# Designing a nanobody against an HPt domain-containing protein

Target, a bacterial HPt domain-containing protein: MPTPDTTSPDRITVSIDRDLEDIVPIFLANRGKDVRTLRESLERKDFETIRMLGHRMKGDGGGYGFHTVSEIGGALELAAGRHDSPAIERLTHQLEDFLARVSVVYR

Starting nanobody, numbered sequentially: QVQLVESGGGLVQPGGSLRLSCAASGFTFSIYHMNWVRQPPGKGLEWVSGIHIKAKFKTYADSVEGRFTIIRDNDKKMVYLQMTSLKTEDTAVYYCAKDKQPGSFGSGDLEDLESEGQGTQVTVSS

Structure prediction before any mutation:
């Protein structure tokens, strides 16, 4: 992808096992879909969907080595359990910001 | 349509070995994390083992680690579970399960899995 026309924000570099190179774009794209699902679910107060997505992000993020995704996922799971809409909104924004800033290098 | 057909179960004595097979069809096998789950008599399902689409990444429940080996063959669309040092508590119906989402790493959480097969019975008894 070419360099954006605007000044890029500070990048968040994540080092991932090279064997996963062909999978990581799919993983990240699915997290982008999750941002939309989280917002829609919060509007409906569907905390169970938010809990399930948080739980999945926690596990998959940790497994692939995206520790920020894993931490956000775990926090979303807990916030959903206590119906904490402001925390869910903040965490969803944090996920969106991470996805916009992440730069993956393969080792 | 997703199909998972398990085989290779049987009756075996404690300390014995078995190899379970799972033939998969109806989906793009090579992009899904695959799993074995089991249901002991009178109990709910429990996750046993998982294998990533990059087959070198394997995970096991604590109760089977060191005794069971999960293997996949993407060309043949097969998953195997090599079981050794079998114990009576390994008695269960064993099911092959695919993660619901492609590209998942696999957390060992049953909520993330689909199972379509009939399972294969493993009985470990003296």
């Amino acid at each position: 992808m070419p360099t954006p026309d605007t000044t890029s924000p500070d990048r968040i570099t994540v080092s991932i096992d090279r064997d996963l190179e062909d999978i990581v774009p799919i993983f990240l794209a699915n997290r982008g879909k999750d941002v939309r699902t989280l917002r829609e679910s919060l509007e409906r107060k569907d905390f169970e969907t938010i809990r399930m997505l948080g739980h999945r992000m926690k596990g998959d993020g940790g497994g692939y080595g995206f520790h920020t995704v894993s931490e956000i996922g775990g926090a979303l799971e807990l916030a959903a359990g206590r119906h904490d809409s402001p925390a869910i909104e903040r965490l969803t924004h944090q996920l969106e910001d991470f996805l916009a800033r992440v730069s993956v290098v393969y080792r | 349509q997703v199909q998972l057909v398990e085989s290779g179960g049987g009756l075996v004595q404690p300390g014995g070995s078995l190899r379970l097979s799972c033939a998969a069809s109806g989906f793009t096998f090579s992009i899904y994390h695959m799993n074995w789950v089991r249901q002991p008599p009178g109990k709910g399902l429990e996750w046993v083992s998982g294998i990533h689409i990059k087959a070198k990444f394997k995970t096991y429940a604590d109760s089977v680690e060191g005794r069971f080996t999960i293997i996949r063959d993407n060309d043949k669309k097969m998953v195997y579970l090599q079981m050794t040092s079998l114990k009576t508590e390994d008695t269960a119906v064993y099911y092959c399960a695919k993660d619901k989402q492609p590209g998942s790493f696999g957390s060992g959480d049953l909520e993330d899995l689909e199972s379509e097969g009939q399972g294969t019975q493993v009985t470990v008894s003296s």

All structures and outcomes here are computed rather than measured, so real binding may differ.

## Round 1: Lys54Thr and Ser104Leu

Are Lys54Thr and Ser104Leu a gain, a loss, or a wash?

Result: A predicted loss. In the starting template, binder Lys54 forms a salt bridge with target Asp22, while binder Ser104 grazes target Asp60 and Tyr64. The variant cannot be placed reliably, leaving the cause uncertain.

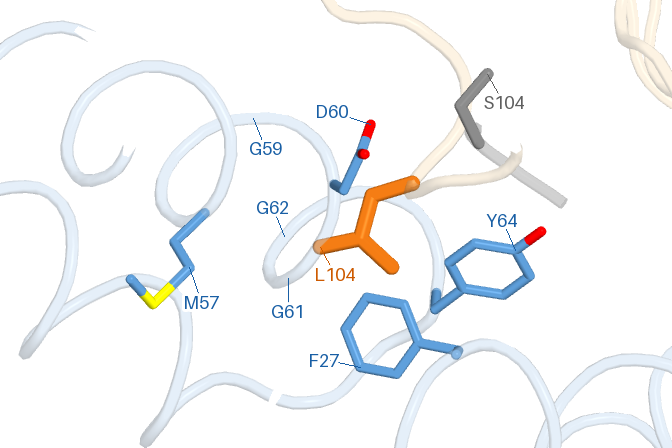
Ser104Leu overlaid on the earlier pose near target Asp60 and Tyr64, with the old side chain gray, the new orange and target residues blue. Here and below, any dashes link polar atoms that lie close in one sampled model; the description keeps to bonds found in a majority of the models.

## Round 2: Lys54Gly

Which direction does predicted binding move with Lys54Gly?

Result: Downward. No dependable pose emerges. Glycine probably forfeits both the salt bridge and lysine's packing against target Asp19 and Ile23.

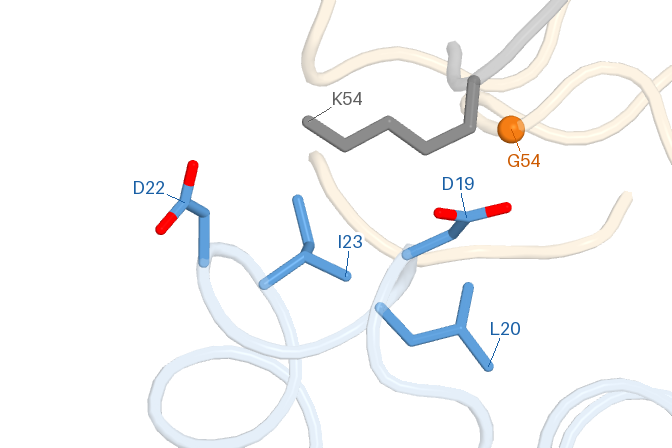
Lys54Gly beside target Asp19, Asp22 and Ile23.

## Round 3: Ile53Met and Phe57Trp

Up, down, or flat: expected binding after Ile53Met and Phe57Trp?

Result: Down. Binder Ile53 and Phe57 rest on target Ile23 and Leu20, respectively. The replacements remain hydrophobic, so shape may matter, but their placement is uncertain.

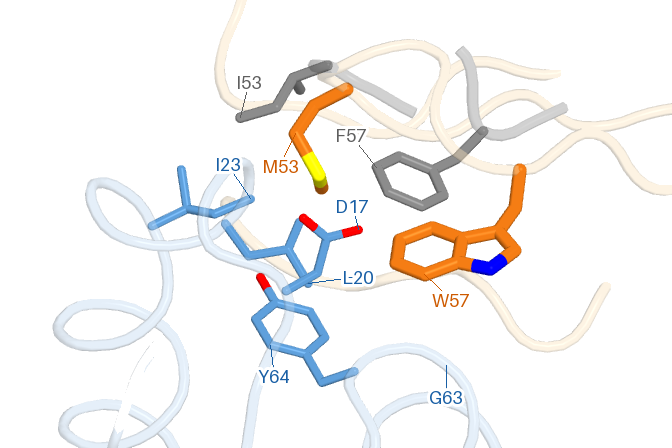
Ile53Met and Phe57Trp near target Leu20 and Ile23.

## Round 4: Lys54Tyr and Lys56His

What is the call on Lys54Tyr and Lys56His: keep, cut, or indifferent?

Result: Cut; modelled binding worsens. The two lysines pair with target Asp17, Asp19 and Asp22. The new pose is unclear, but removing both positive charges plausibly suits this acidic patch poorly.

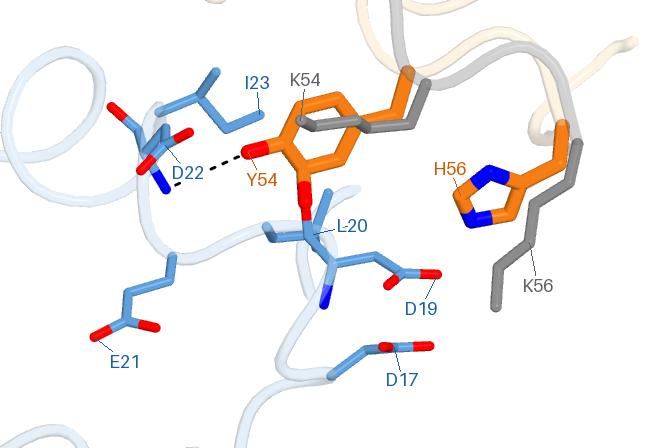
Lys54Tyr and Lys56His near target Asp17, Asp19 and Asp22.

## Round 5: Gln101Trp

Might Gln101Trp make this a weaker binder?

Result: Not weaker; predicted stronger, in fact, and this becomes the template. Glutamine only brushes target Arg56, whereas tryptophan lies against target Met52 and Arg56, probably burying more surface. Binder Asp112 trades its salt bridge with target Arg56 for a hydrogen bond to target His55.

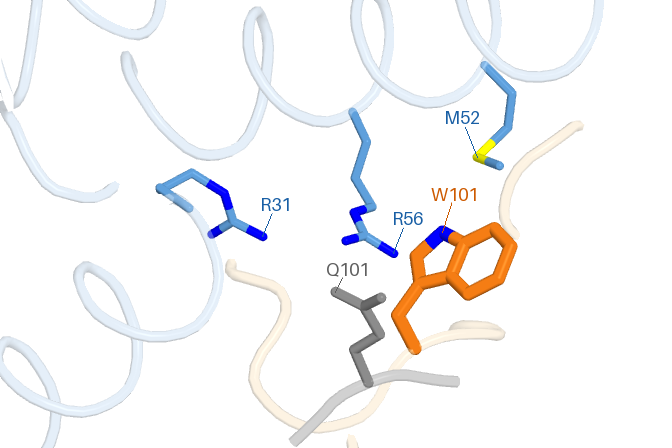
Gln101Trp beside target Met52 and Arg56.

## Round 6: His33Phe and Lys56Arg

A quick check on His33Phe and Lys56Arg: gain, loss, or wash?

Result: A computed gain, and both join the template. Binder Arg56 keeps the salt bridges to target Asp17 and Asp19, and neither residue at binder position 33 steadily touches the target. The contacts do not explain the improvement.

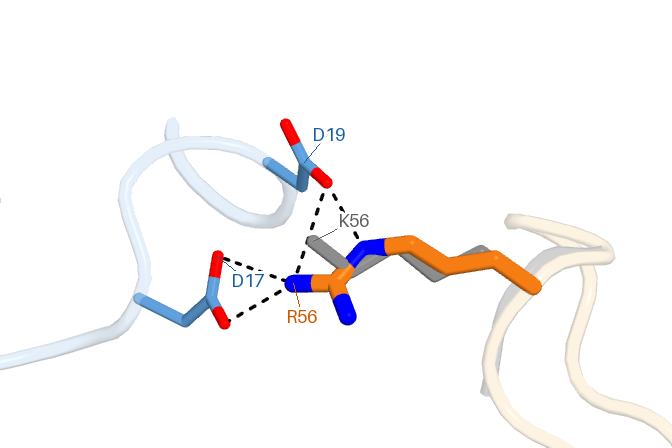
Lys56Arg beside target Asp17 and Asp19.

## Round 7: Arg56Trp and Phe57Leu

Which way does modelled binding move with Arg56Trp and Phe57Leu?

Result: Steeply downward, with no trustworthy pose. Tryptophan cannot reproduce arginine's salt bridges, and leucine offers less surface than the ring covering target Asp17, Asp19 and Leu20. Either could contribute.

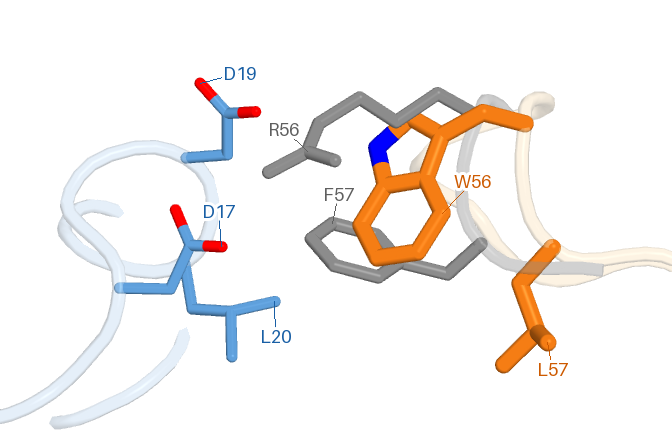
Arg56Trp and Phe57Leu near target Asp17, Asp19 and Leu20.

## Round 8: Ile53Trp and Pro102His

Is predicted binding up, down, or flat after Ile53Trp and Pro102His?

Result: Down. Binder position 53 still meets target Ile23, and position 102 still lacks a steady partner. Binder His52, however, stops packing against target Tyr64, suggesting a local disturbance.

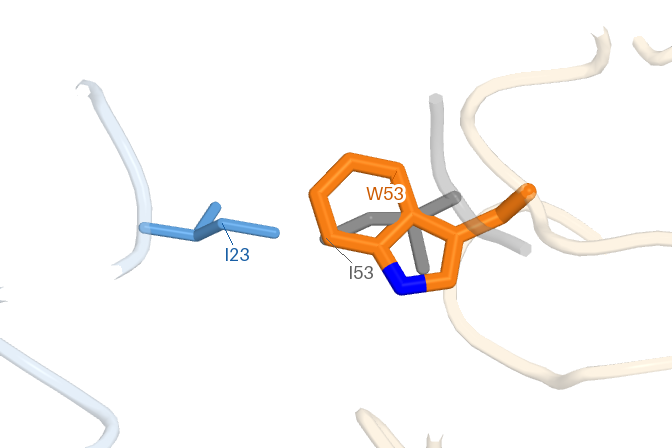
Ile53Trp beside target Ile23.

## Round 9: Pro102Glu and Gly103Met

Keep, cut, or indifferent: Pro102Glu with Gly103Met?

Result: Keep; predicted binding improves, and both enter the template. Binder Met103 retains the backbone hydrogen bond to target Tyr64 and adds packing against target Ile26, while binder Glu102 just reaches target Arg56. The hydrophobic contact may help, though neither substitution is tested alone.

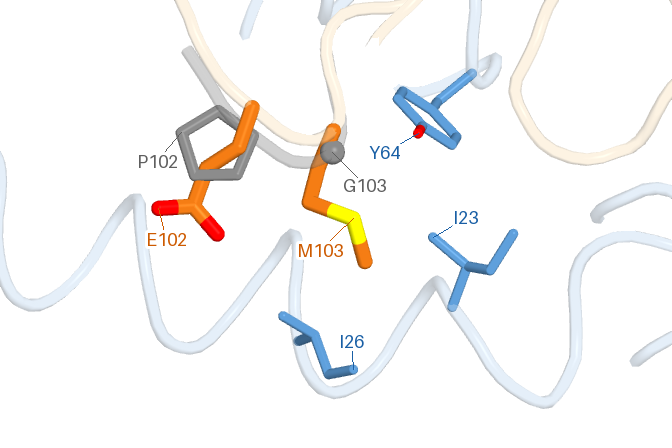
Pro102Glu and Gly103Met with target Ile23, Ile26 and Tyr64.

## Round 10: Phe57Val

Would Phe57Val make the nanobody a weaker binder?

Result: Yes, it is predicted to be weaker. Valine loses the ring's contacts with target Asp17, Asp19 and Leu20, apparently being too short. Binder Phe105 also loses its packing against that leucine.

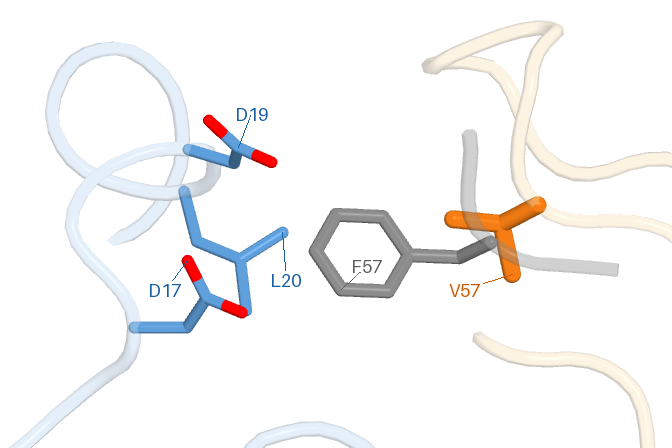
Phe57Val near target Asp17, Asp19 and Leu20.

## Round 11: Ile53Pro and Met103Gly

Gain, loss, or wash for Ile53Pro and Met103Gly?

Result: A large predicted loss, without a reliable pose. Glycine removes the side chain touching target Ile26, and proline may distort the binder loop facing target Ile23.

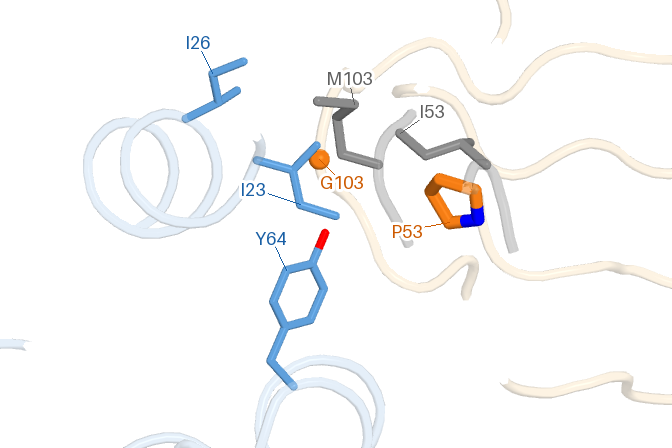
Ile53Pro and Met103Gly near target Ile23 and Ile26.

## Round 12: His52Ile and Met103Ile

Where does expected binding go with His52Ile and Met103Ile?

Result: Sharply downward. Binder His52 packs against and hydrogen-bonds to target Tyr64; its replacement merely skims target Leu20. Binder Ile103 keeps the backbone bond but meets target Phe27 instead of Ile26. Losing histidine's contacts is a likely, though unisolated, cause.

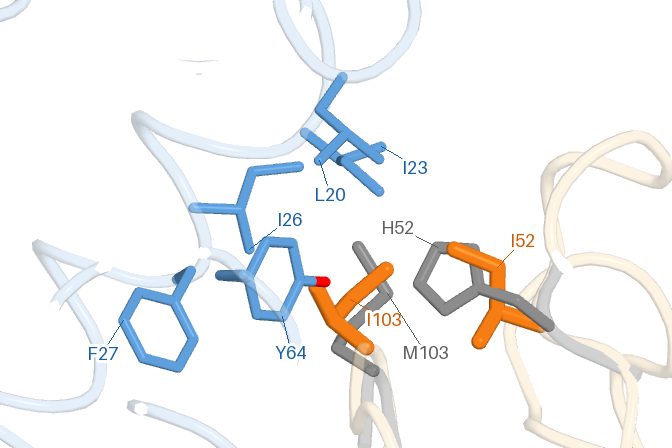
His52Ile and Met103Ile among target Leu20, Ile26, Phe27 and Tyr64.

## Round 13: Lys54Trp and Ser104Asn

Up, down, or flat: computed binding after Lys54Trp and Ser104Asn?

Result: Far down. Tryptophan lacks lysine's charge for target Asp22, and asparagine adds bulk near target Asp60. With the pose unresolved, both explanations are tentative.

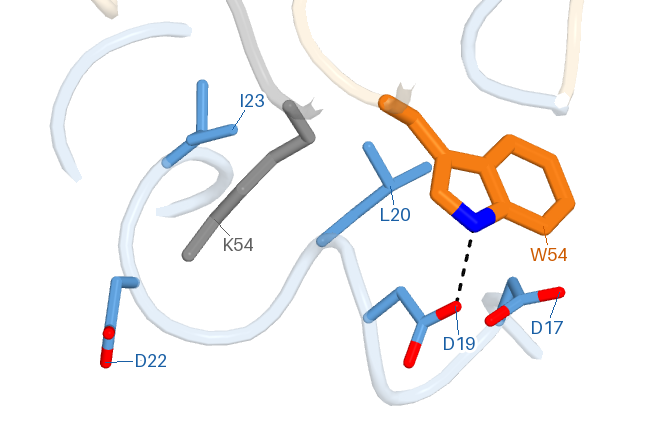
Lys54Trp near target Asp19, Asp22 and Ile23.

## Round 14: Phe57Met and Ser104Val

What is the verdict on Phe57Met and Ser104Val: keep, cut, or indifferent?

Result: Cut; predicted binding worsens greatly. Of the ring's partners, methionine retains only target Leu20. Binder Arg56 loses its bridge to target Asp17, and binder Phe105 leaves target Leu20. Valine's closer contact with target Asp60 apparently cannot compensate.

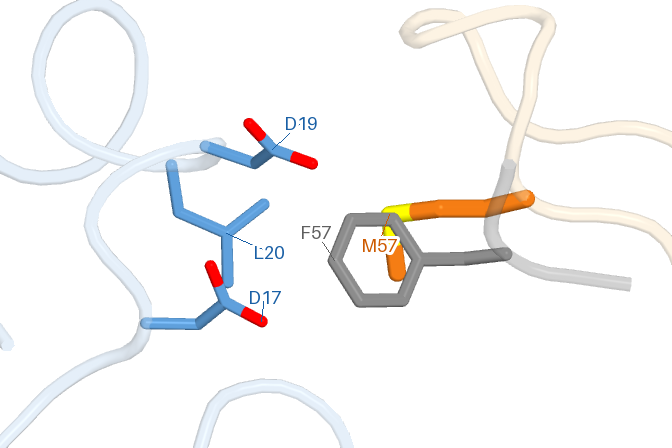
Phe57Met near target Asp17, Asp19 and Leu20.

## Round 15: Ser104Thr

Could Ser104Thr make this a weaker binder?

Result: Not weaker, just about equivalent in the prediction, so the template stays. Threonine settles against target Asp60, which serine only grazes, but the added contact brings no clear benefit.

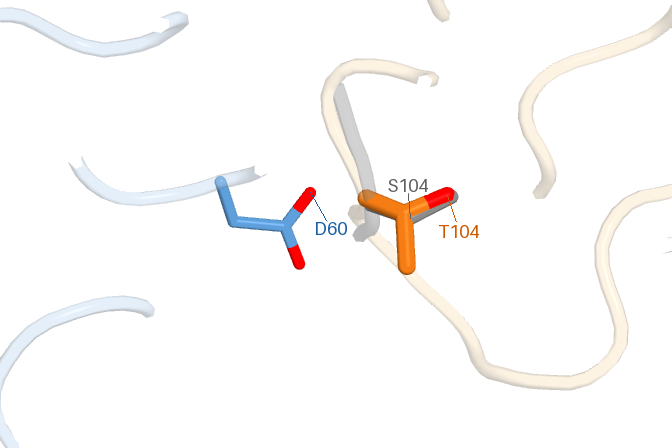
Ser104Thr beside target Asp60.

## Round 16: Glu102Ser and Ser104Glu

Do Glu102Ser and Ser104Glu give a gain, a loss, or a wash?

Result: A modelled loss. Binder Glu104 gains a salt bridge to target Arg31 but sits against target Asp60, where like charges probably repel. Binder Ser107 newly meets target Gly59, while binder positions 102 and 105 lose touch with target Arg56 and Leu20, respectively.

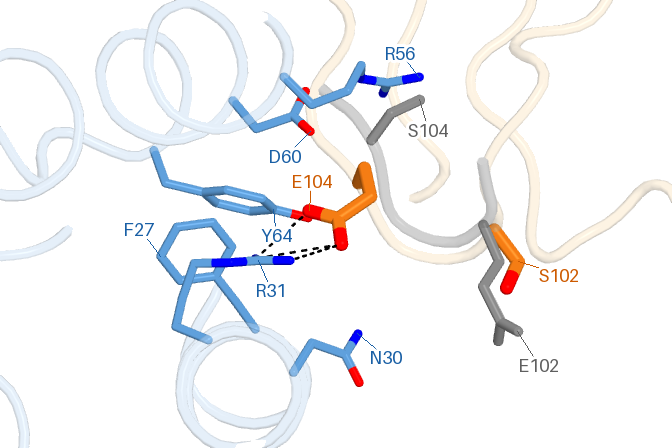
Glu102Ser and Ser104Glu near target Arg31, Arg56 and Asp60.

## Round 17: Lys54Phe and Phe57Leu

In which direction do Lys54Phe and Phe57Leu move predicted binding?

Result: Far downward. Binder Phe54 lies against target Asp19, Asp22 and Ile23 without a salt bridge, binder Leu57 hardly reaches target Leu20, and binder Arg56 loses target Asp17. Nonpolar packing seems a poor exchange for polar bonds here.

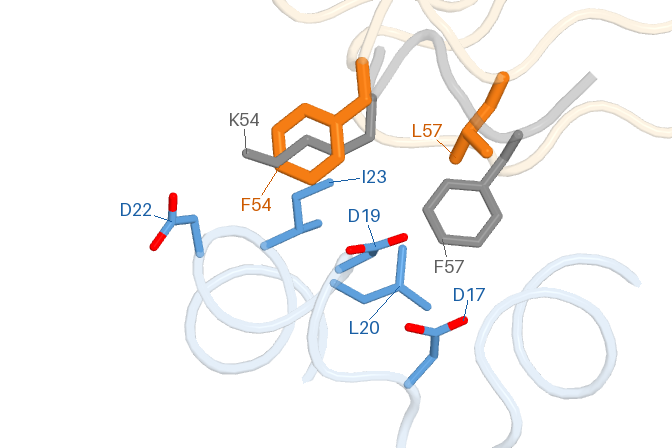
Lys54Phe and Phe57Leu near target Asp19, Leu20 and Asp22.

## Round 18: Lys54His and Met103Tyr

Is expected binding up, down, or flat with Lys54His and Met103Tyr?

Result: Roughly flat, leaving the template unchanged. Histidine replaces the salt bridge with hydrogen bonds to target Asp22 and the Asp19 backbone, while tyrosine covers target Ile23 as well as Ile26. Both may be neutral, or their effects may cancel.

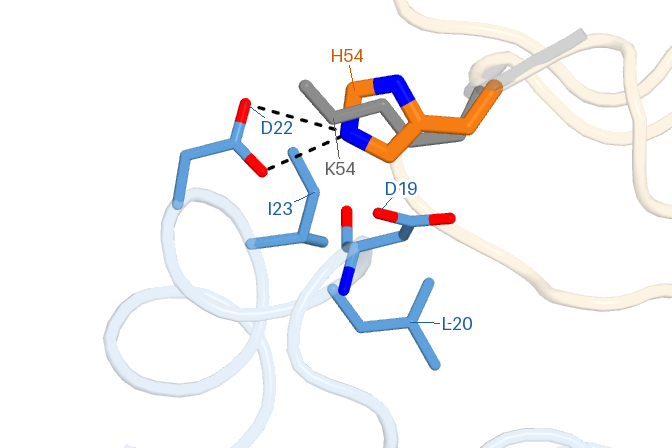
Lys54His beside target Asp19, Leu20 and Asp22.

## Round 19: Trp101Gln and Met103Phe

Keep, cut, or indifferent: Trp101Gln with Met103Phe?

Result: Keep; modelled binding improves, giving a new template. Phenylalanine preserves methionine's contacts with target Ile26 and Tyr64. Glutamine gives up target Met52 but hydrogen-bonds to target Arg56, which also gains a salt bridge from binder Asp99 and packing from binder Asp112. The binder's Gly106 backbone bonds to target Asp60. Since tryptophan beats glutamine in round 5, either the surroundings now favor glutamine or phenylalanine outweighs its cost.

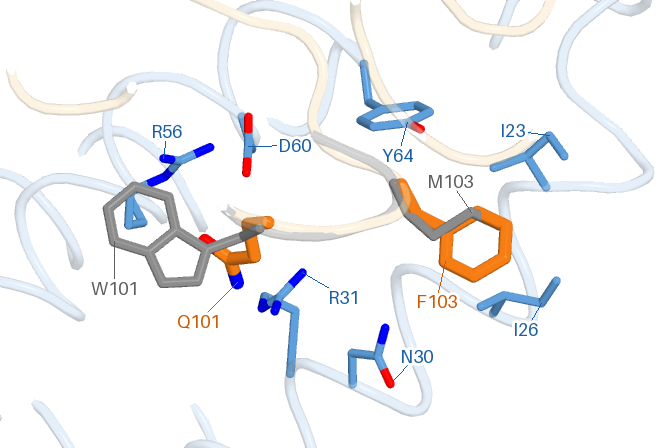
Trp101Gln and Met103Phe among target Ile26, Arg56 and Tyr64.

## What does this target want from a binder?

The best design comes from round 19 and is predicted to bind far better than the start, in a confidently modelled pose. Its net substitutions are His33Phe, Lys56Arg, Pro102Glu and Gly103Phe.

Final sequence: QVQLVESGGGLVQPGGSLRLSCAASGFTFSIYFMNWVRQPPGKGLEWVSGIHIKARFKTYADSVEGRFTIIRDNDKKMVYLQMTSLKTEDTAVYYCAKDKQEFSFGSGDLEDLESEGQGTQVTVSS

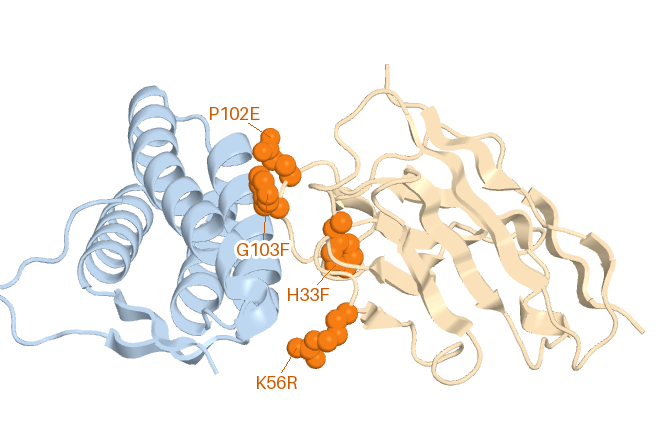
The final complex, with the target pale blue, the binder pale orange and side chains that differ from the start as orange spheres.

The predictions favor positive side chains at binder positions 54 and 56, facing target Asp17, Asp19 and Asp22, although a hydrogen-bonding His54 is tolerated alongside Tyr103. They favor hydrophobic cover for target Leu20, Ile23, Ile26 and Tyr64 from binder Ile53, Phe57, Phe103 and Phe105, with binder His52 hydrogen-bonding to that tyrosine. Target Arg51, His55 and Arg56 are met by binder Gln101 and the acidic Asp99, Asp109, Glu111 and Asp112, though these acids are never varied.

The clearest things to avoid are shrinking binder Phe57 and stripping the side chain from Lys54. Paired substitutions also argue, less directly, against replacing binder His52 or Ile53, removing the charge at 56, or going beyond a small serine or threonine at 104.